The target was the small subunit of exodeoxyribonuclease 7 from Bacteroidota, or possibly one domain of it. Its site comprised a largely hydrophobic helical surface and an adjoining loop, edged by aspartates.

Target sequence: MAKKENLSYQAAMTELESIMKLLEAGQLDVDDMVKQVQRASELISFCQQKLSKTEEAIAAIFKEDNEA

Starting antibody Fv: VH: QVQLVQSGAEVKKPGASVKVSCKASGYDFDKNFLSWVRQAPGQGIEWMGWIVALIGLTNYAQKVQGRVTMTTDRSTSTAYMDLRSLRSDDTAVYYCARLEIIDGEGSSVYLTIDVWGQGTTVTVSS VL: DVVMTQSPLSLPVTLGQPASISCRSSQSLLSKRGNTQLNWFQQRPGQSPRRLIYKVSTRASGVPDRFSGSGSGTDFTLKISRVEAEDVGFYYCMQMKSTSITFGGGTKVEIK

Binder residues carry H: for the heavy chain or L: for the light, and are numbered sequentially along each chain. Unprefixed residues are the target's. All structures and binding outcomes here were predicted, and none was measured. Each variant was made from the reference, the best design so far, and its mutations were kept only if it became the new reference.

## Variant 1: H:Trp50

According to the structural model, H:Trp50 to Leu decreased binding. The indole in CDR-H2 had rested against Met33, and with leucine the complex could not be placed reliably. The shorter side chain probably covered the methionine less well.

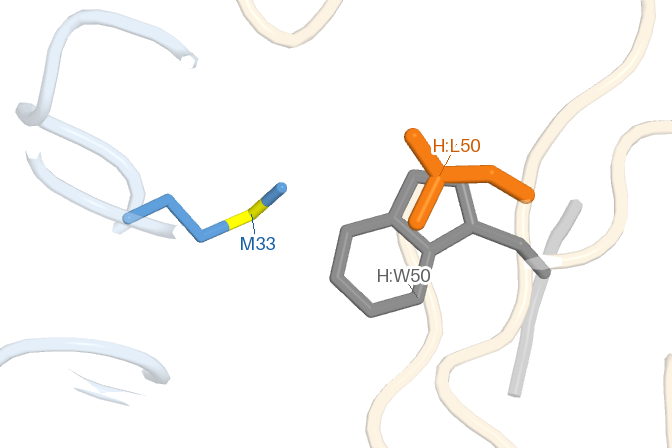
H:Trp50 to Leu beside Met33, with the old side chain gray, the new one orange and target residues blue. Dashes in these pictures mark polar contacts in a single prediction; the text goes by what most predictions agree on, which may be fewer bonds.

## Variant 2: H:Phe33

With H:Phe33 to Pro, predicted affinity fell far below that of the reference. This CDR-H1 ring had spanned Met33 and Val37, and no dependable pose remained without it. Proline offers little reach and may also have distorted the backbone.

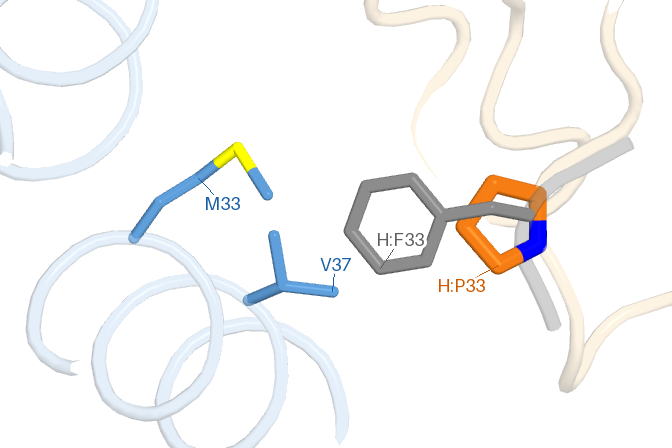
H:Phe33 to Pro near Met33 and Val37.

## Variant 3: H:Leu54, H:Ser108, H:Leu111 and L:Ser31

Together, H:Leu54 to Phe, H:Ser108 to Gly, H:Leu111 to Trp and L:Ser31 to Gly seemed to hurt predicted binding. H:Leu54 had lain against Ser41 and Ile44, and H:Leu111 against Val30 and Val34. H:Ser108 had grazed Asp31, while L:Ser31 had hydrogen-bonded to it. The variant's pose was uncertain. Crowding at the valines or loss of the bonding hydroxyl could have been responsible, but neither was isolated.

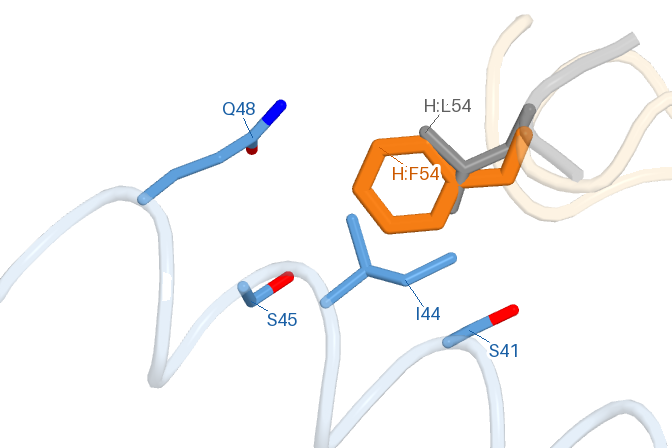
H:Leu54 to Phe with Ser41, Ile44, Ser45 and Gln48.

## Variant 4: H:Ile55

In the model, H:Ile55 to Arg greatly decreased binding. The isoleucine had nestled against Met20 and Ile44, and the variant found no convincing fit. Burying a long, charged side chain against these nonpolar residues was probably costly.

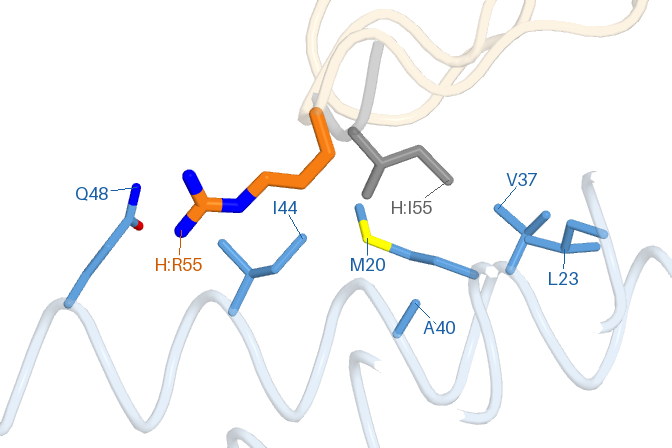
H:Ile55 to Arg among Met20, Leu23, Val37, Ala40 and Ile44.

## Variant 5: H:Trp50, H:Leu54, H:Ser107 and L:Thr99

The combination of H:Trp50 to Met, H:Leu54 to Phe, H:Ser107 to Gln and L:Thr99 to Phe neither raised nor lowered predicted affinity appreciably. H:Met50 lost steady contact with the target, and H:Gln107 only brushed Lys35, where serine had made a backbone hydrogen bond. H:Phe54 still met Ser41 and Ile44, and L:Phe99 still met Met33.

Elsewhere, H:Leu57 reached Glu24, H:Val109 reached Val30, and L:Lys32 gained a backbone hydrogen bond to Asp31. Gains may have offset losses, so the tryptophan was dispensable in at least this setting.

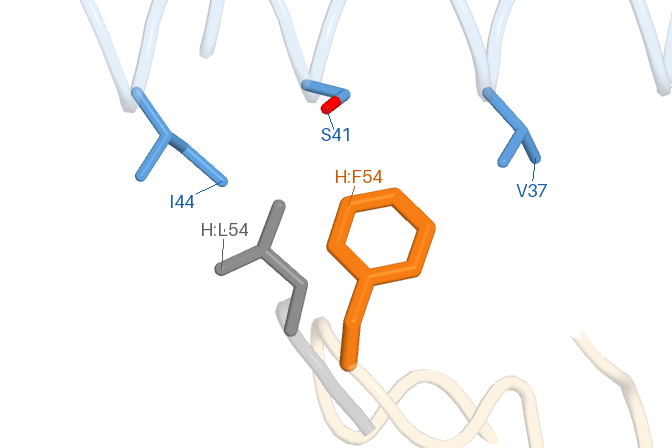
H:Leu54 to Phe with Val37, Ser41 and Ile44.

## Variant 6: H:Phe33

H:Phe33 to His appeared to harm modelled binding. The contacts with Met33 and Val37 gave way to an unresolved pose. Histidine keeps a flat ring, but a smaller and more polar one, which presumably suited these hydrophobic partners less well.

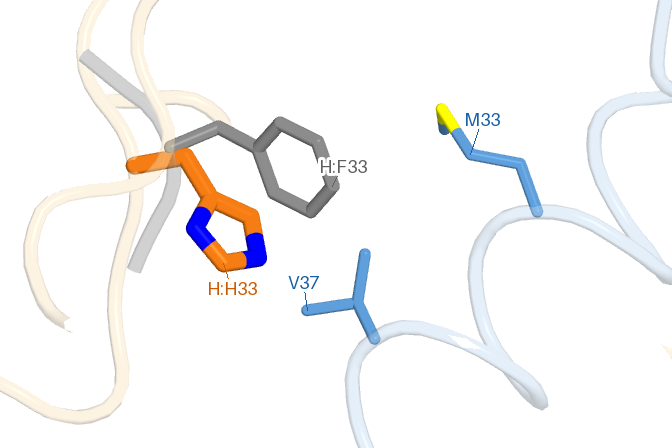
H:Phe33 to His near Met33 and Val37.

## Variant 7: H:Val52, H:Ile55, H:Leu57 and H:Val109

The model indicated that H:Val52 to Gly, H:Ile55 to Trp, H:Leu57 to Asp and H:Val109 to Tyr together decreased binding sharply. In that order, the original residues had covered Val37, Met20 and Ile44, Met20 and Leu23, and Val34. H:Val109 had also made a backbone hydrogen bond to Asp31. No trustworthy complex emerged. A cavity, added bulk and a charge on a greasy surface were all plausible, inseparable causes.

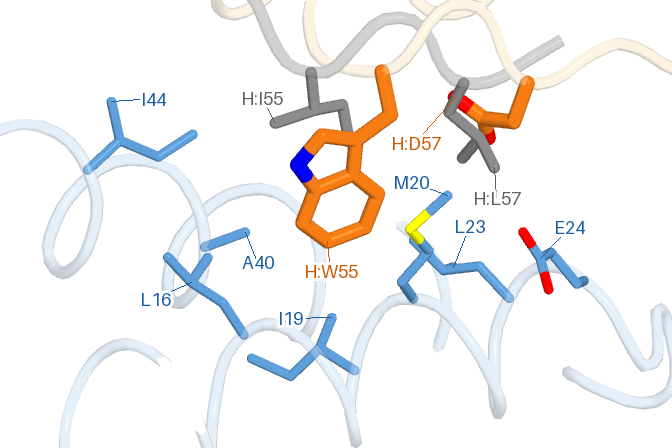
H:Ile55 to Trp and H:Leu57 to Asp with Met20, Leu23, Glu24, Ala40 and Ile44.

## Variant 8: H:Phe33, H:Ser107, H:Val109 and L:Ser31

After H:Phe33 to Leu, H:Ser107 to Thr, H:Val109 to Leu and L:Ser31 to Thr, expected affinity was lower than the reference's. The mutations looked conservative, yet they disturbed at once the packing against Met33, Val34 and Val37 and residues bonded to Asp31 and Lys35. The pose became unreliable. Shape may have mattered as much as chemical class, though no single mutation could be blamed.

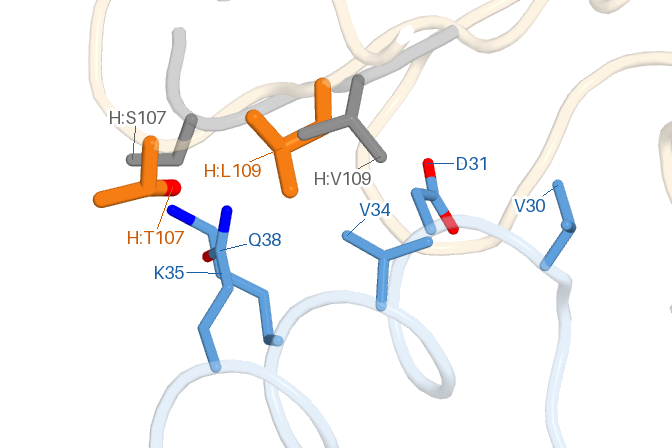
H:Val109 to Leu and H:Ser107 to Thr with Val30, Asp31, Val34, Lys35 and Gln38.

## Variant 9: H:Ile101

H:Ile101 to Asp seemed not to matter for predicted binding. The CDR-H3 isoleucine had leaned against Val34, whereas aspartate only skimmed Val34 and Gln38. L:Lys32 traded its backbone hydrogen bond with Asp29 for one with Asp31, and L:Arg33 lost its salt bridge to Asp32. Position 101 probably lay at the rim, where a charge could stay solvated.

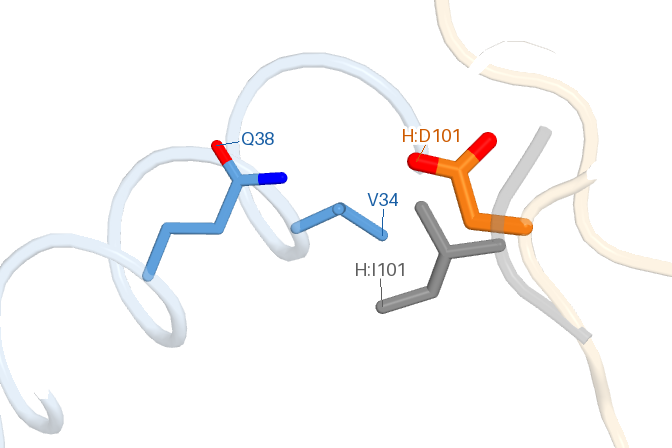
H:Ile101 to Asp beside Val34 and Gln38.

## Variant 10: L:Ser31

By the structural prediction, L:Ser31 to Tyr decreased binding. The CDR-L1 serine had hydrogen-bonded to Asp31, and the variant could not be positioned with confidence. Tyrosine holds its hydroxyl much farther from the backbone, so it probably could not reproduce that close interaction.

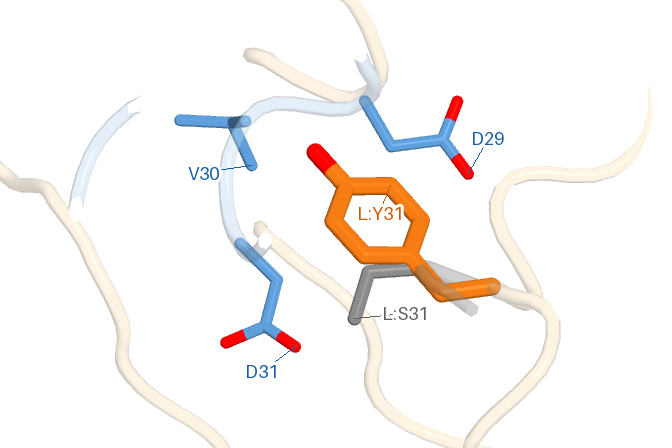
L:Ser31 to Tyr with Asp29, Val30 and Asp31.

## Variant 11: H:Ser108, L:Met96, L:Lys97 and L:Thr99

Combining H:Ser108 to Leu, L:Met96 to Leu, L:Lys97 to Gln and L:Thr99 to Val lowered predicted affinity greatly. H:Ser108 and L:Met96 had only glanced off Asp31 and Val30, respectively. In CDR-L3, L:Lys97 had bonded to Val30 main chain to main chain, and L:Thr99 had touched Met33. No credible pose was left, and the old contacts did not explain so large a loss.

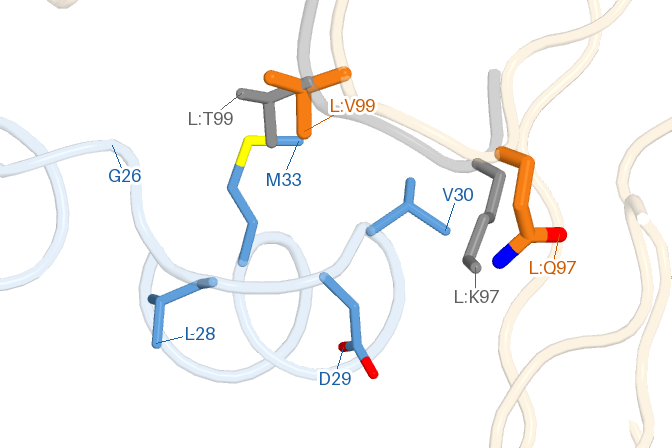
L:Thr99 to Val and L:Lys97 to Gln with Gly26, Leu28, Asp29, Val30 and Met33.

## Variant 12: H:Phe33

H:Phe33 to Met looked detrimental to computed binding. Methionine kept the contact with Met33 but lost the one with Val37. Along with the proline and histidine results, this suggested that the position needed a broad, nonpolar ring able to cover both.

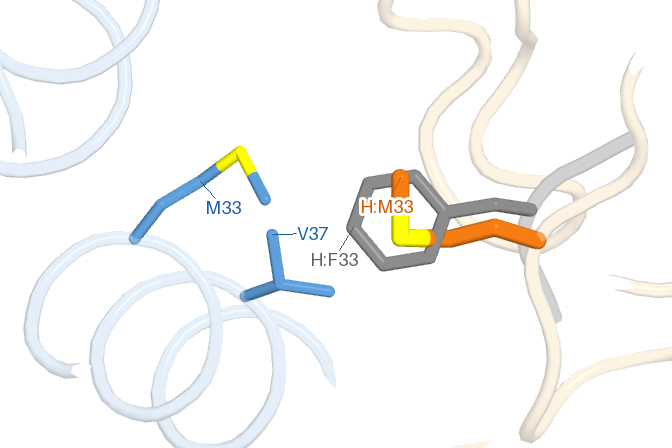
H:Phe33 to Met near Met33 and Val37.

## Variant 13: H:Leu57

According to the model, H:Leu57 to Tyr increased binding, and this variant became the reference. Leucine had contacted Met20 and Leu23. Tyrosine gave up Met20, kept Leu23 and reached Met33 and Val37, while H:Ile55 added contact with Ala40. The larger ring apparently bridged the hydrophobic surfaces on either side of the target's loop.

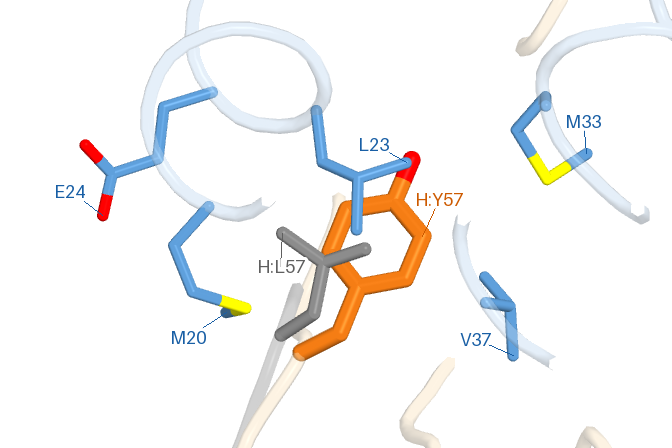
H:Leu57 to Tyr among Met20, Leu23, Glu24, Met33 and Val37.

## Variant 14: L:Thr99

With L:Thr99 to Asp, predicted affinity rose above the reference's, and the mutation was carried forward with H:Tyr57. Threonine had met only Met33. Aspartate kept that contact, settled against Gly26 and Gln27, hydrogen-bonded to the Gln27 backbone and formed a main-chain bond with Leu28. Loops often expose amide NH groups, which suit a short carboxylate, and this probably explained the gain despite the acidic residues nearby.

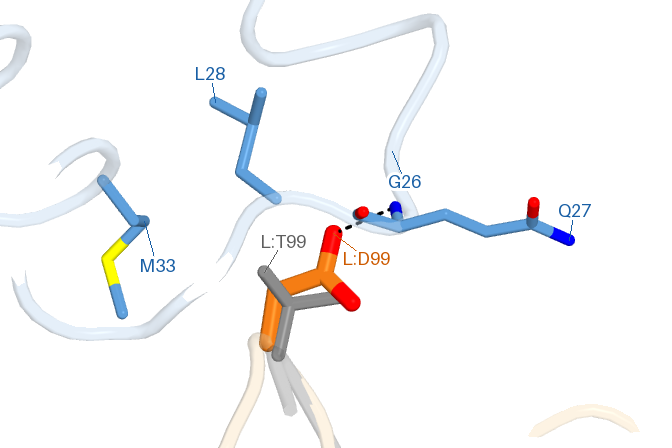
L:Thr99 to Asp with Gly26, Gln27, Leu28 and Met33.

## Variant 15: L:Lys97

L:Lys97 to Val seemed to make little difference to modelled binding, and was not kept. The main-chain hydrogen bond with Val30 persisted, and L:Asp99 gained a bond to the Leu28 backbone. Position 97 evidently worked through its backbone, with little need for lysine's charge.

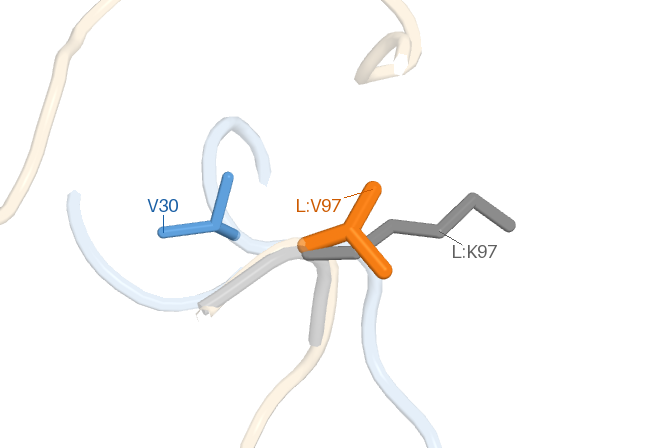
L:Lys97 to Val beside Val30.

## Variant 16: H:Val52, H:Ser108, L:Arg33 and L:Ser98

In the prediction, H:Val52 to Tyr, H:Ser108 to Gly, L:Arg33 to Ala and L:Ser98 to Gly jointly increased binding, and all entered the reference. H:Tyr52 met Val37, as valine had. L:Ala33 lost arginine's packing against Asp31 but kept the backbone hydrogen bond. Like the serines before them, H:Gly108 merely grazed Asp31, and L:Gly98 the stretch from Leu28 to Val30 and Met33.

Nearby, L:Met96 closed against Val30, and L:Asp99 bonded to the Leu28 backbone. Smaller residues may have let the loops seat more closely, but no mutation could be credited alone.

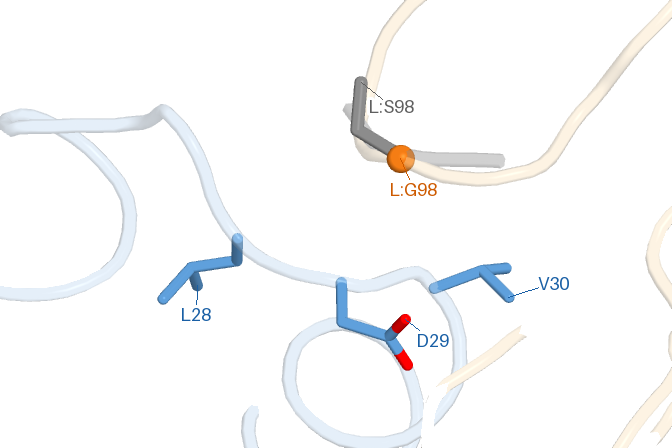
L:Ser98 to Gly with Leu28, Asp29 and Val30.

## Variant 17: H:Lys31, H:Tyr52, H:Tyr57 and L:Met96

With H:Lys31 to Ser, H:Tyr52 to His, H:Tyr57 to Leu and L:Met96 to Val, expected affinity dropped below the reference's. H:Ser31 lost lysine's faint contact with Ser45, H:His52 still met Val37, and L:Val96 largely withdrew from Val30. H:Leu57 lay against Met20, Leu23 and Glu24, abandoning Met33 and Val37. New contacts of H:Val109 with Val30 and H:Leu111 with Val34 did not compensate. Undoing the earlier tyrosine mutation probably contributed, although it was not isolated here.

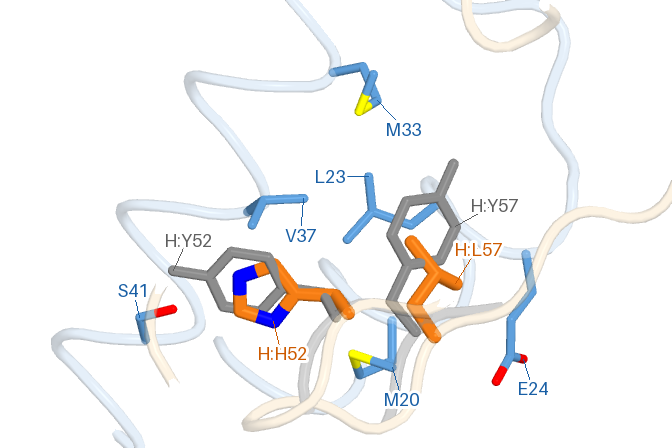
H:Tyr57 to Leu and H:Tyr52 to His with Met20, Leu23, Glu24, Met33, Val37 and Ser41.

## The final design

Variant 16 was the best overall, with a confidently modelled interface and far better predicted binding than the start. It carried H:Tyr52, H:Tyr57, H:Gly108, L:Ala33, L:Gly98 and L:Asp99.

Final sequence: VH: QVQLVQSGAEVKKPGASVKVSCKASGYDFDKNFLSWVRQAPGQGIEWMGWIYALIGYTNYAQKVQGRVTMTTDRSTSTAYMDLRSLRSDDTAVYYCARLEIIDGEGSGVYLTIDVWGQGTTVTVSS VL: DVVMTQSPLSLPVTLGQPASISCRSSQSLLSKAGNTQLNWFQQRPGQSPRRLIYKVSTRASGVPDRFSGSGSGTDFTLKISRVEAEDVGFYYCMQMKGDSITFGGGTKVEIK

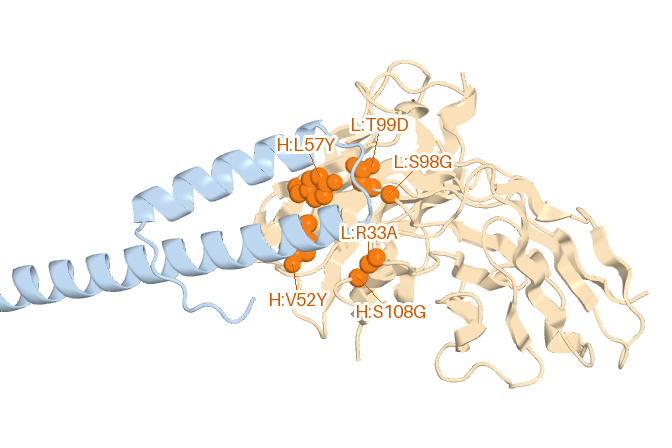
The final complex, with the target pale blue, the binder pale orange and side chains differing from the start as orange spheres.

## What the target wanted

On the helices, the predictions favored hydrophobic cover from the heavy chain: H:Phe33 and H:Tyr57 over Met33 and Val37, supported by H:Trp50 and H:Tyr52, and nonpolar H:Ile55 against Met20, Val37, Ala40 and Ile44. Around the loop, they favored precise hydrogen bonding, with a short carboxylate at L:99 for the backbone of Gln27 and Leu28, and a small hydroxyl at L:31 for Asp31. L:97 and L:33 bonded through their backbones and did not appear to need a positive charge, while H:101 tolerated a negative one.

The predictions argued against replacing H:Phe33 with smaller, more polar or more flexible residues, shortening H:Trp50 to leucine alone, putting arginine's charge at H:55, or placing a bulky ring at L:31.